The target is CB1 cannabinoid receptor-interacting protein 1, from Clupeocephala.

Target sequence: MDGVPPIVDIAISLRIQPNDGPVFFKVDGTRFGQNRTIKLLTGSKYKIEVVLKPGTVEAINMNIGGIVFPLEEQSRDEESVVYHGKYDTEGVPHTKSGDRQPVQVAMEFIKAGTFETVWQAKYYNYYKREHCQFGNKFSTIDYECKPNETRTLMWINKESFN

Starting nanobody, numbered sequentially along the chain: QVQLQESGGGLVQPGGSLRLSCAASGFSISDYALNWVRQAPGEGREWVSSISAIGGRTYYADSVKGRFTIARDNVKNTLYLLMDSLKSDDTAVYYCARSRVGNRDNLELYDSWGQGTQVTVSS

Computed backbone of the complex, before any changes:
């Protein structure tokens, strides 16, 4: 009745700028608690694209690792809405060799509550940029979400890298 | 390296109380959602309660609302489940588990599990 759909699908992509390059993940097994580690560069700009379904939902901003940026609507129809954001890793320290780090990720919605997750990531400095390309390429991280009864949080039912 | 260890289970009479503990090592509990899941004999695993990483928000299954309280102590790196007004239906092995958010519908998103602690409510 409040116009919030029972299921919200969220697809998040990251493309390193200026050449719109792909982002990779590494399969780590069970050592770090998550088996996939997103590989990112420090000192870089990433275009974030968020595709939401259905197109009746509205997002405001996204927070990756404490860096908050607005989501700017690119297109909308009944079936989906597309947002873009800019994630700037200038000033983000590289991850110590042998380590992985949790990266808090949140997306705030007008009515549907907050999407919250934690990515396992490794940040590389620029001179190790070739290491960011070893691994598995992915286009999006897809989430099937269900807003809770109070519209304060989205339960995540499914997650996949595509 | 990532480990979770439950304790505090036992035998209790209906209407009684127990406090479960889950000691974590290899990560900071403030960085992740933490969950309690139970498994009764011959049953599948059932989500019980979660506490979110951001904001420390708490969530409960309908079957335990008002009776159970999830809490964490970041200094001791320990998750708790305070169980009051216990019923025979609460008899189960209780597990703590780590996830990125509270997740009740797909337990395969939980990336680390403890070994469990038995709670038995005699009737």
């Amino acid at each position: 009745m409040d116009g919030v759909p029972p299921i919200v699908d969220i697809a998040i992509s990251l493309r390193i700028q200026p050449n719109d390059g792909p982002v990779f993940f590494k399969v780590d097994g069970t050592r770090f608690g998550q088996n996939r580690t997103i590989k990112l560069l420090t000192g870089s700009k990433y275009k974030i694209e968020v595709v939401l379904k259905p197109g009746t939902v509205e997002a405001i901003n996204m927070n990756i690792g404490g860096i908050v940026f607005p989501l700017e609507e690119q297109s909308r129809d009944e079936e989906s809405v597309v947002y873009h954001g800019k994630y700037d890793t200038e000033g983000v320290p590289h991850t110590k060799s042998g380590d992985r780090q949790p990266v808090q990720v949140a997306m705030e919605f007008i009515k549907a509550g907050t999407f919250e997750t934690v990515w396992q990531a490794k940040y590389y400095n620029y001179y190790k940029r070739e290491h960011c390309q070893f691994g598995n390429k992915f286009s999006t991280i897809d989430y099937e979400c269900k807003p809770n009864e109070t519209r304060t949080l989205m339960w995540i039912n499914k997650e996949s890298f595509n | 390296q990532v480990q979770l260890q439950e304790s505090g289970g036992g035998l209790v009479q209906p209407g009684g109380s127990l406090r479960l503990s889950c000691a974590a090592s290899g990560f900071s509990i403030s960085d992740y959602a933490l969950n309690w899941v139970r498994q009764a004999p011959g049953e599948g695993r059932e989500w019980v309660s979660s506490i979110s990483a951001i904001g420390g928000r708490t969530y409960y299954a309908d079957s335990v609302k008002g009776r159970f309280t999830i809490a964490r102590d970041n200094v001791k790196n320990t998750l708790y489940l305070l169980m009051d007004s216990l019923k025979s239906d609460d008899t189960a092995v209780y597990y703590c588990a780590r996830s990125r958010v509270g997740n009740r519908d797909n337990l395969e998103l939980y990336d680390s599990w403890g070994q469990g602690t038995q709670v038995t409510v005699s009737s």

All structures and binding outcomes here are computed predictions rather than measurements.

Does R100F, in the binder's CDR3, leave binding unchanged?

Prediction: No, binding goes down. An aromatic ring replaces a flexible, positively charged side chain. Neither version is placed reliably on the target, so no particular contact can be blamed. The starting sequence remains the working design.

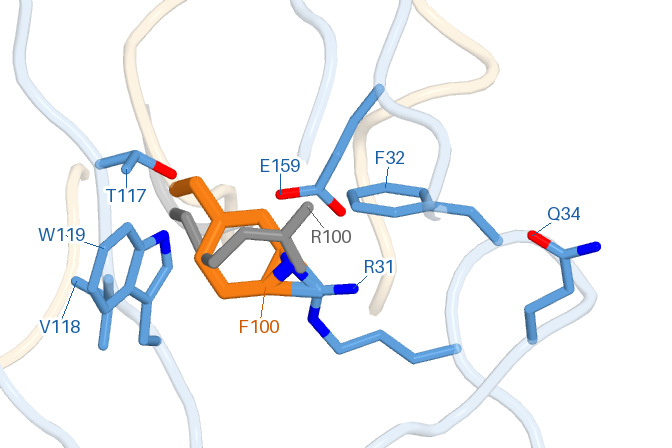
R100F, with the old side chain gray, the new one orange, and target residues including V118, W119 and E159 blue. Each close-up shows one of several predicted models, with close polar atoms joined by dashes; some don't hold up in repeat predictions, and the text doesn't count them.

Can L109I, also in CDR3, be regarded as beneficial for engaging the target?

Prediction: No, it is detrimental. Isoleucine is as hydrophobic as leucine but branches closer to the backbone. With the docking uncertain before and after, the cause is unclear.

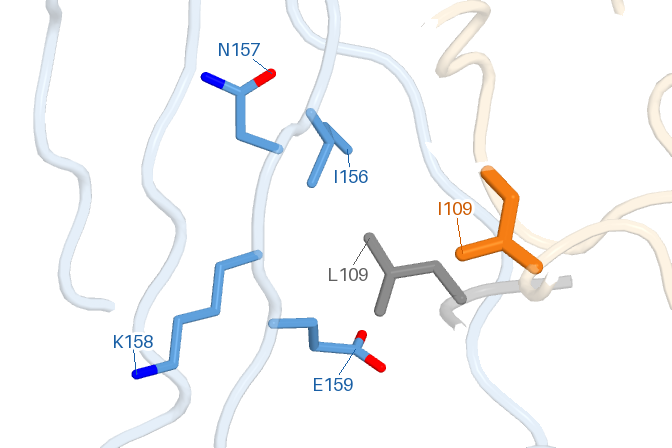
L109I beside target residues I156, N157, K158 and E159.

After Y32R in CDR1 and R104K in CDR3, how well does this binder bind?

Prediction: Probably less well than before. One mutation trades a ring for a positive charge, and the other keeps a charge on a shorter side chain. The variant still has no clear binding mode, and the two effects cannot be separated.

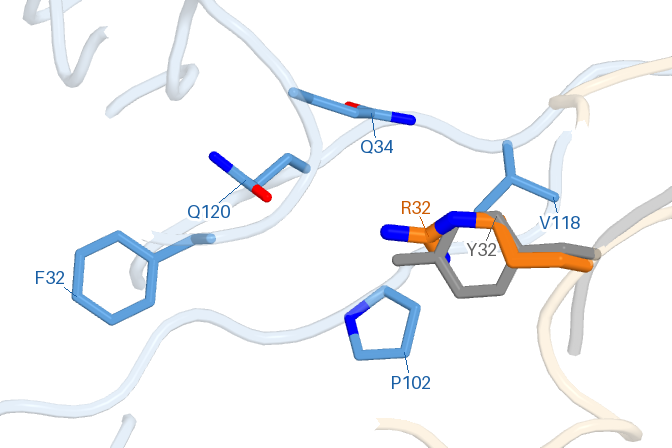
Y32R with target residues P102, V118 and Q120.

Do R57D in CDR2 and R100M in CDR3 leave binding unchanged?

Prediction: No, binding goes down. The binder gives up two positive charges and gains a negative one. That shift may suit the target poorly, but there are no dependable contacts to confirm it.

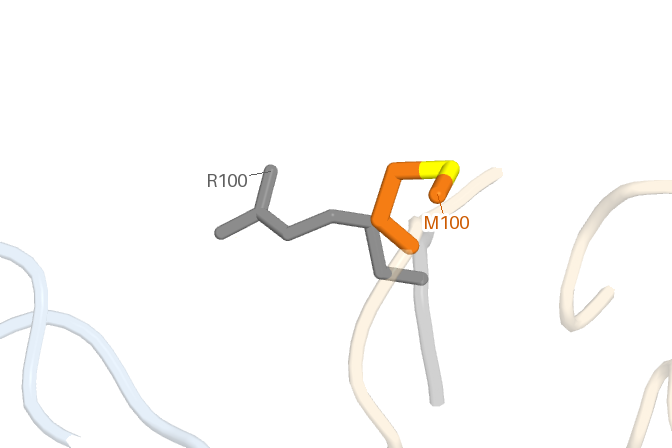
R100M, with the old binder laid onto the new pose and no target residue near enough to draw.

Can Y59W, in CDR2, be considered beneficial?

Prediction: No, it is detrimental. Tryptophan offers a larger ring but lacks tyrosine's hydroxyl. The modelled complex is too uncertain to show which difference matters.

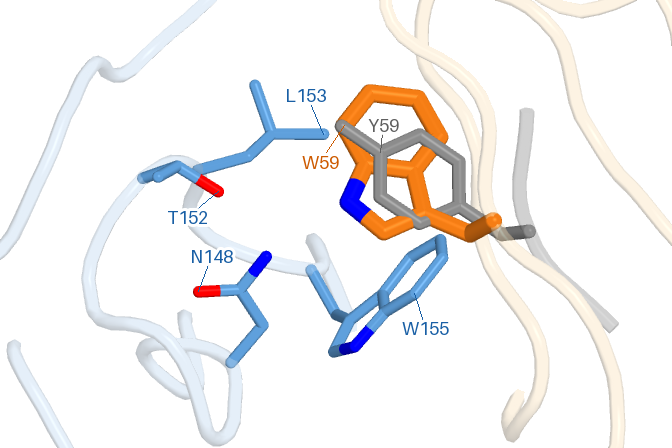
Y59W with target residues N148, T152, L153 and W155.

How well does the nanobody bind after I54A in CDR2?

Prediction: Probably less well than before. Alanine removes most of a hydrophobic side chain, possibly costing useful packing, though neither version settles into a trustworthy position.

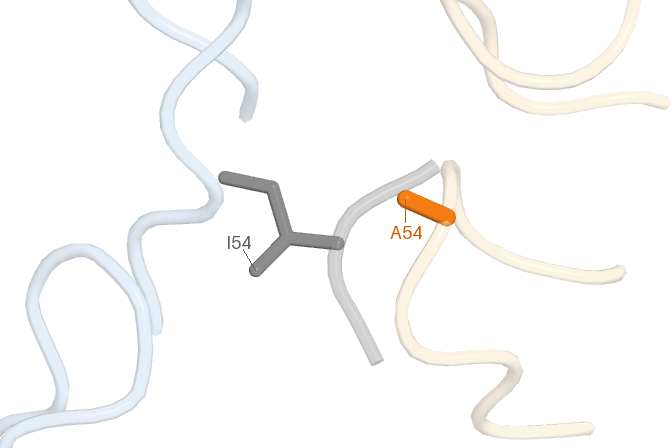
I54A, with the old binder overlaid on the new pose and no target residue within drawing range.

Do R100Q and D105G, both in CDR3, leave binding as it is?

Prediction: No, binding goes down. The loop loses a positive and a negative charge, and glycine may loosen it. Its placement stays unresolved, and neither mutation can be singled out.

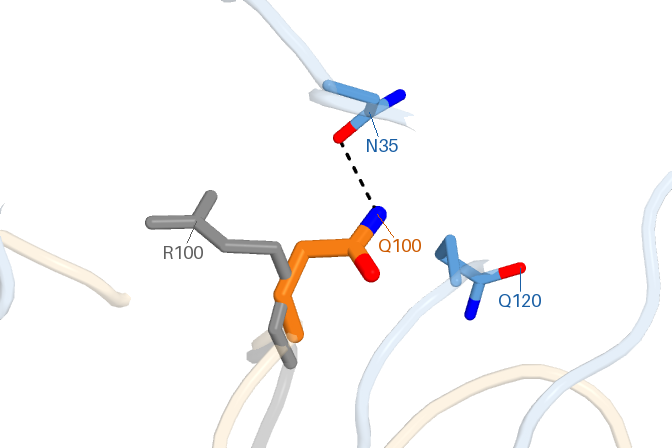
R100Q with target residues N35 and Q120, the old binder laid onto the new pose.

Is I54L, in CDR2, beneficial for engaging the target?

Prediction: No, it is detrimental. Since both leucine and alanine fall short, isoleucine's particular shape may matter here, although there is no reliable structure to support that inference.

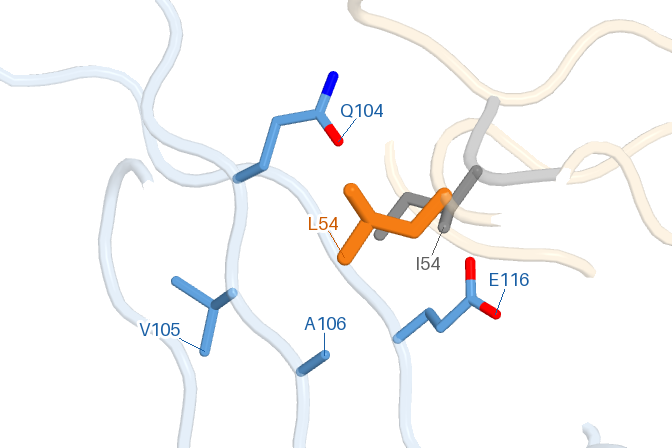
I54L beside target residues Q104, V105, A106 and E116.

After S30R in CDR1 and L109T in CDR3, how well does the variant bind?

Prediction: Probably less well than before. A small polar residue becomes large and charged, while a hydrophobic one becomes smaller and more polar. The uncertain docking offers no explanation, and the starting sequence is still the working design.

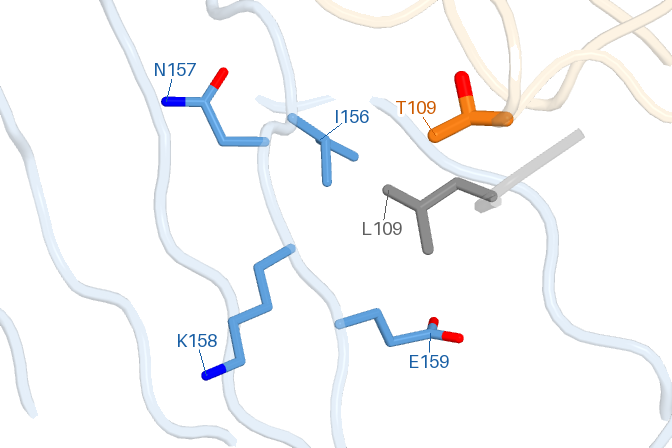
L109T with target residues I156, N157, K158 and E159.

Does N103S, in CDR3, leave binding unchanged?

Prediction: No, binding goes up sharply. The nanobody now takes a well-defined position, with its S103 hydrogen bonding to the backbone of target strand residue I156. Serine's short side chain plausibly lets the loop lie close to the strand, where asparagine's bulkier amide may not fit. This variant becomes the working design.

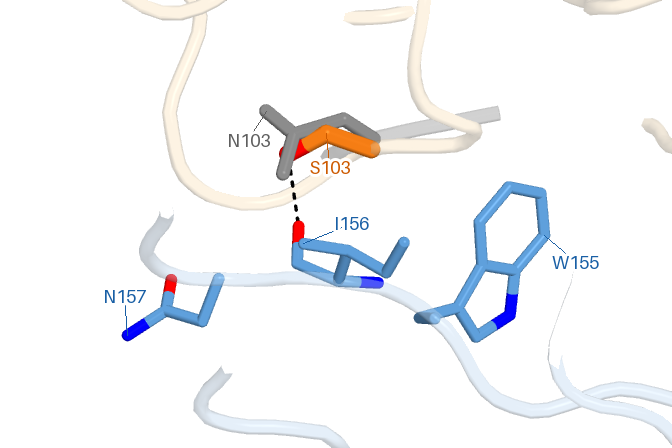
N103S beside target residues W155, I156 and N157.

Can Y59I, in CDR2, be regarded as beneficial?

Prediction: No, it is strongly detrimental. The binder's Y59 rests against target L153 and W155, and with isoleucine the complex loses its defined arrangement. A flat ring probably covers this patch better than a short branched chain, though the earlier tryptophan result suggests that aromaticity alone is insufficient.

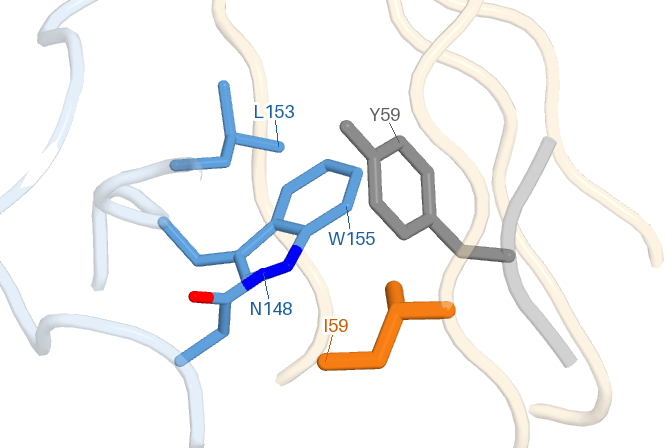
Y59I with target residues N148, L153 and W155.

After L34M in CDR1 and S52T in CDR2, how well does this binder bind?

Prediction: Probably better than before. Binder position 34 makes no lasting target contact in either form. S52 only grazes target E116, whereas T52, with its extra methyl group, packs against target L153. The binder's R57 and Y59 also gain hydrogen bonds to target T152, with R57 reaching its backbone, while R100 loses its hydrogen bond to target N35. A snugger CDR2 is a plausible explanation, but neither mutation is tested alone. Both join the working design.

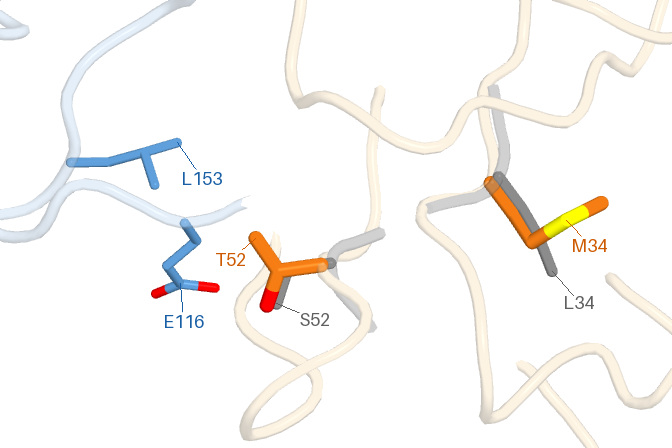
S52T and L34M, with target residues E116 and L153.

Does R100H, in CDR3, leave binding unchanged?

Prediction: No, binding goes down. The arginine side chain forms a salt bridge with target E159 and a hydrogen bond to the backbone of target V118. Histidine keeps the backbone pairing and packing with V118, hydrogen bonds to E159, and adds contacts with target Q34 and T117. The binder's Y32 also gains a hydrogen bond to target Q120. These additions apparently fail to make up for arginine's charge and reach, and R100 stays.

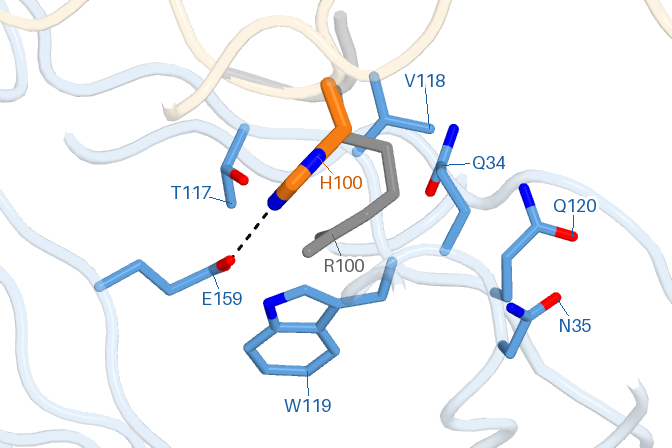
R100H among target residues Q34, T117, V118 and E159.

Can I54N in CDR2, together with R104V in CDR3, be considered beneficial?

Prediction: No, the pair is strongly detrimental. In the working design, I54 lies against target Q104 and E116, and R104 against target W155. The variant no longer docks convincingly. Asparagine is more polar than isoleucine, and valine much shorter than arginine, so lost packing at either site could be responsible.

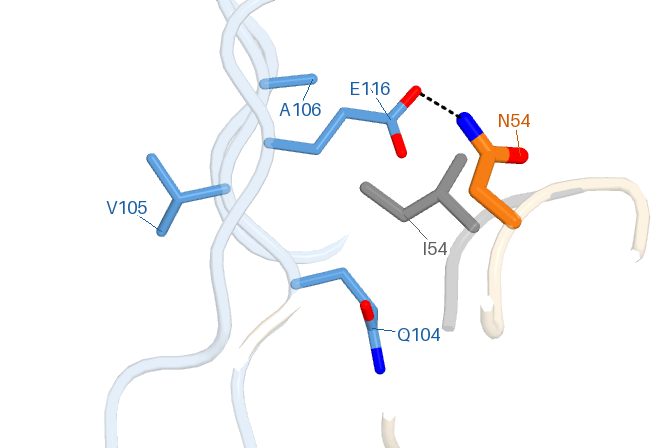
I54N with target residues Q104, V105, A106 and E116.

How well does the nanobody bind after S103T in CDR3?

Prediction: Probably about as well as before. Threonine preserves the hydrogen bond to the backbone of target I156, suggesting that a small hydroxyl-bearing residue is what counts. The binder's N106 and L109 lose their packing against target N157 at little apparent cost. The working design keeps serine.

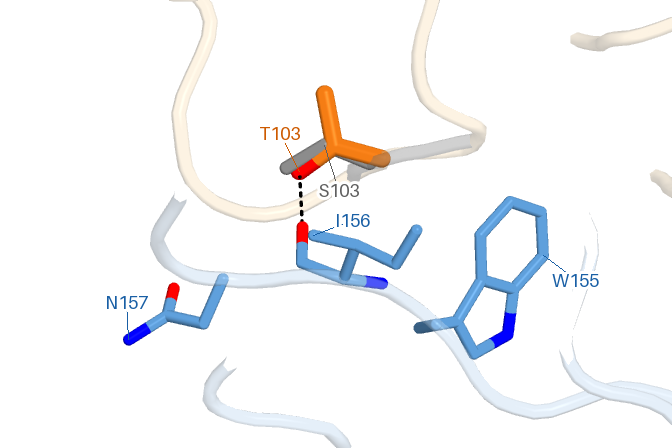
S103T beside target residues W155, I156 and N157.

Does Y59R, in CDR2, leave binding as it is?

Prediction: No, binding falls steeply. Tyrosine hydrogen bonds to target T152 while covering target L153 and W155, but with arginine no dependable binding mode remains. Given the tryptophan and isoleucine results, this site seems to prefer a moderately sized ring with a polar tip.

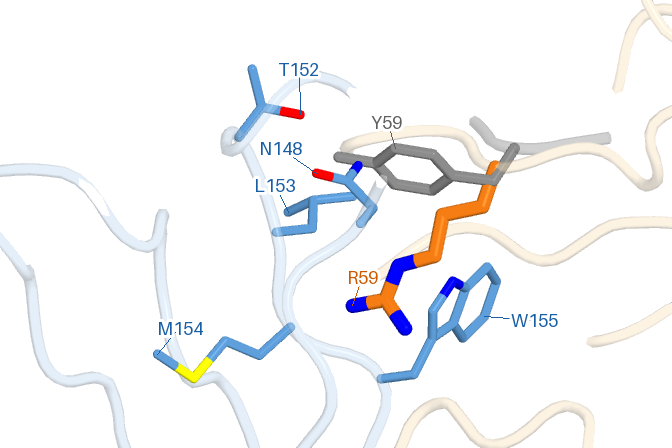
Y59R among target residues T152, L153 and W155.

Are V101H and D111Y, both in CDR3, beneficial for engaging the target?

Prediction: No, they are strongly detrimental. The binder's V101 packs against target I156, and its D111 just brushes target N35. H101 retains the I156 contact, adds packing with target T117 and E159, and hydrogen bonds to T117, while Y111 meets target Q34. Elsewhere, a hydrogen bond to target Q104 shifts from the backbone of binder S30 to that of D31, and the R100 side chain loses its bond to the target V118 backbone. The bulkier residues may nudge the binder out of its preferred fit, but their effects cannot be separated. Neither is kept.

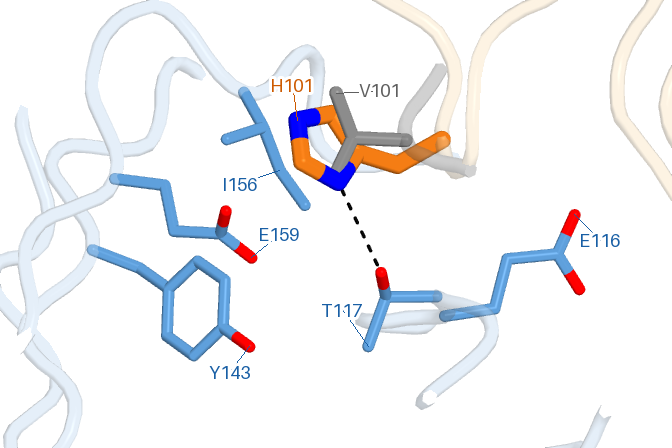
V101H with target residues T117, I156 and E159.

After G102P in CDR3, how well does this binder bind?

Prediction: Probably better than before. Proline keeps glycine's backbone-to-backbone hydrogen bond with target I156 and adds packing against target E116, L153 and W155. The backbones of binder A53 and I54 gain hydrogen bonds to E116, and binder Y32 settles against target V118. The ring likely fills vacant space and stiffens the loop in a useful shape. The mutation is kept.

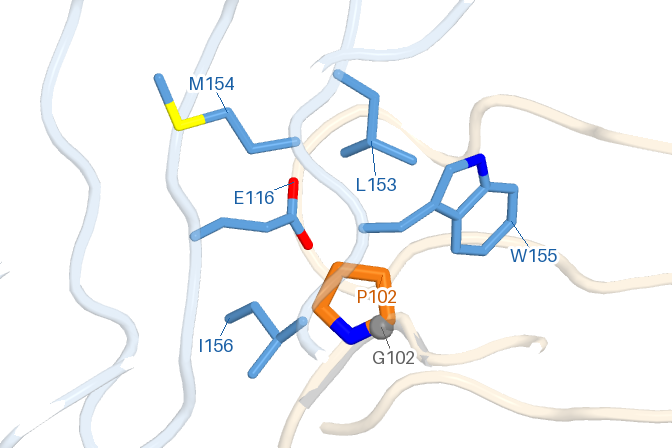
G102P among target residues E116, L153, W155 and I156.

The best design overall carries L34M, S52T, G102P and N103S, and is predicted to bind far better than the start, with a confidently modelled interface: QVQLQESGGGLVQPGGSLRLSCAASGFSISDYAMNWVRQAPGEGREWVSSITAIGGRTYYADSVKGRFTIARDNVKNTLYLLMDSLKSDDTAVYYCARSRVPSRDNLELYDSWGQGTQVTVSS

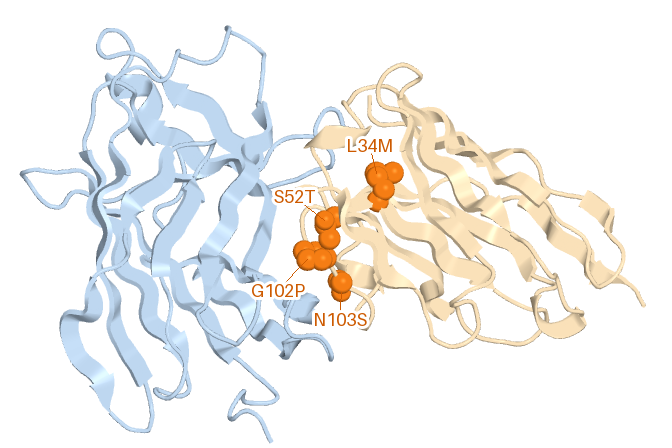
The final complex, with the target pale blue, the binder pale orange and the side chains that differ from the start as orange spheres.

What, then, does this target want from a binder? The predictions favor a CDR3 that lies close against the target's strands and hydrogen bonds to their backbone at V118 and I156. In the binder, that means arginine at 100 to reach target E159, compact valine at 101, proline at 102, and serine or threonine at 103. In the final model, binder R104 and D105 add salt bridges to target E149 and K146 respectively, and L109 packs against target I156 and N157.

In CDR2, the predictions favor tyrosine at 59 over the target's L153 and W155 patch, and isoleucine at 54 against target Q104 and E116. Binder T52 packs alongside and R57 forms a salt bridge with E116, though neither position is tested alone.

The changes to avoid in the binder, by these predictions, are asparagine at 103, replacements for Y59, I54, R100 or L109, and added bulk at 101 and 111 together. Extra contacts seem to help when they preserve the close fit along the target's backbone.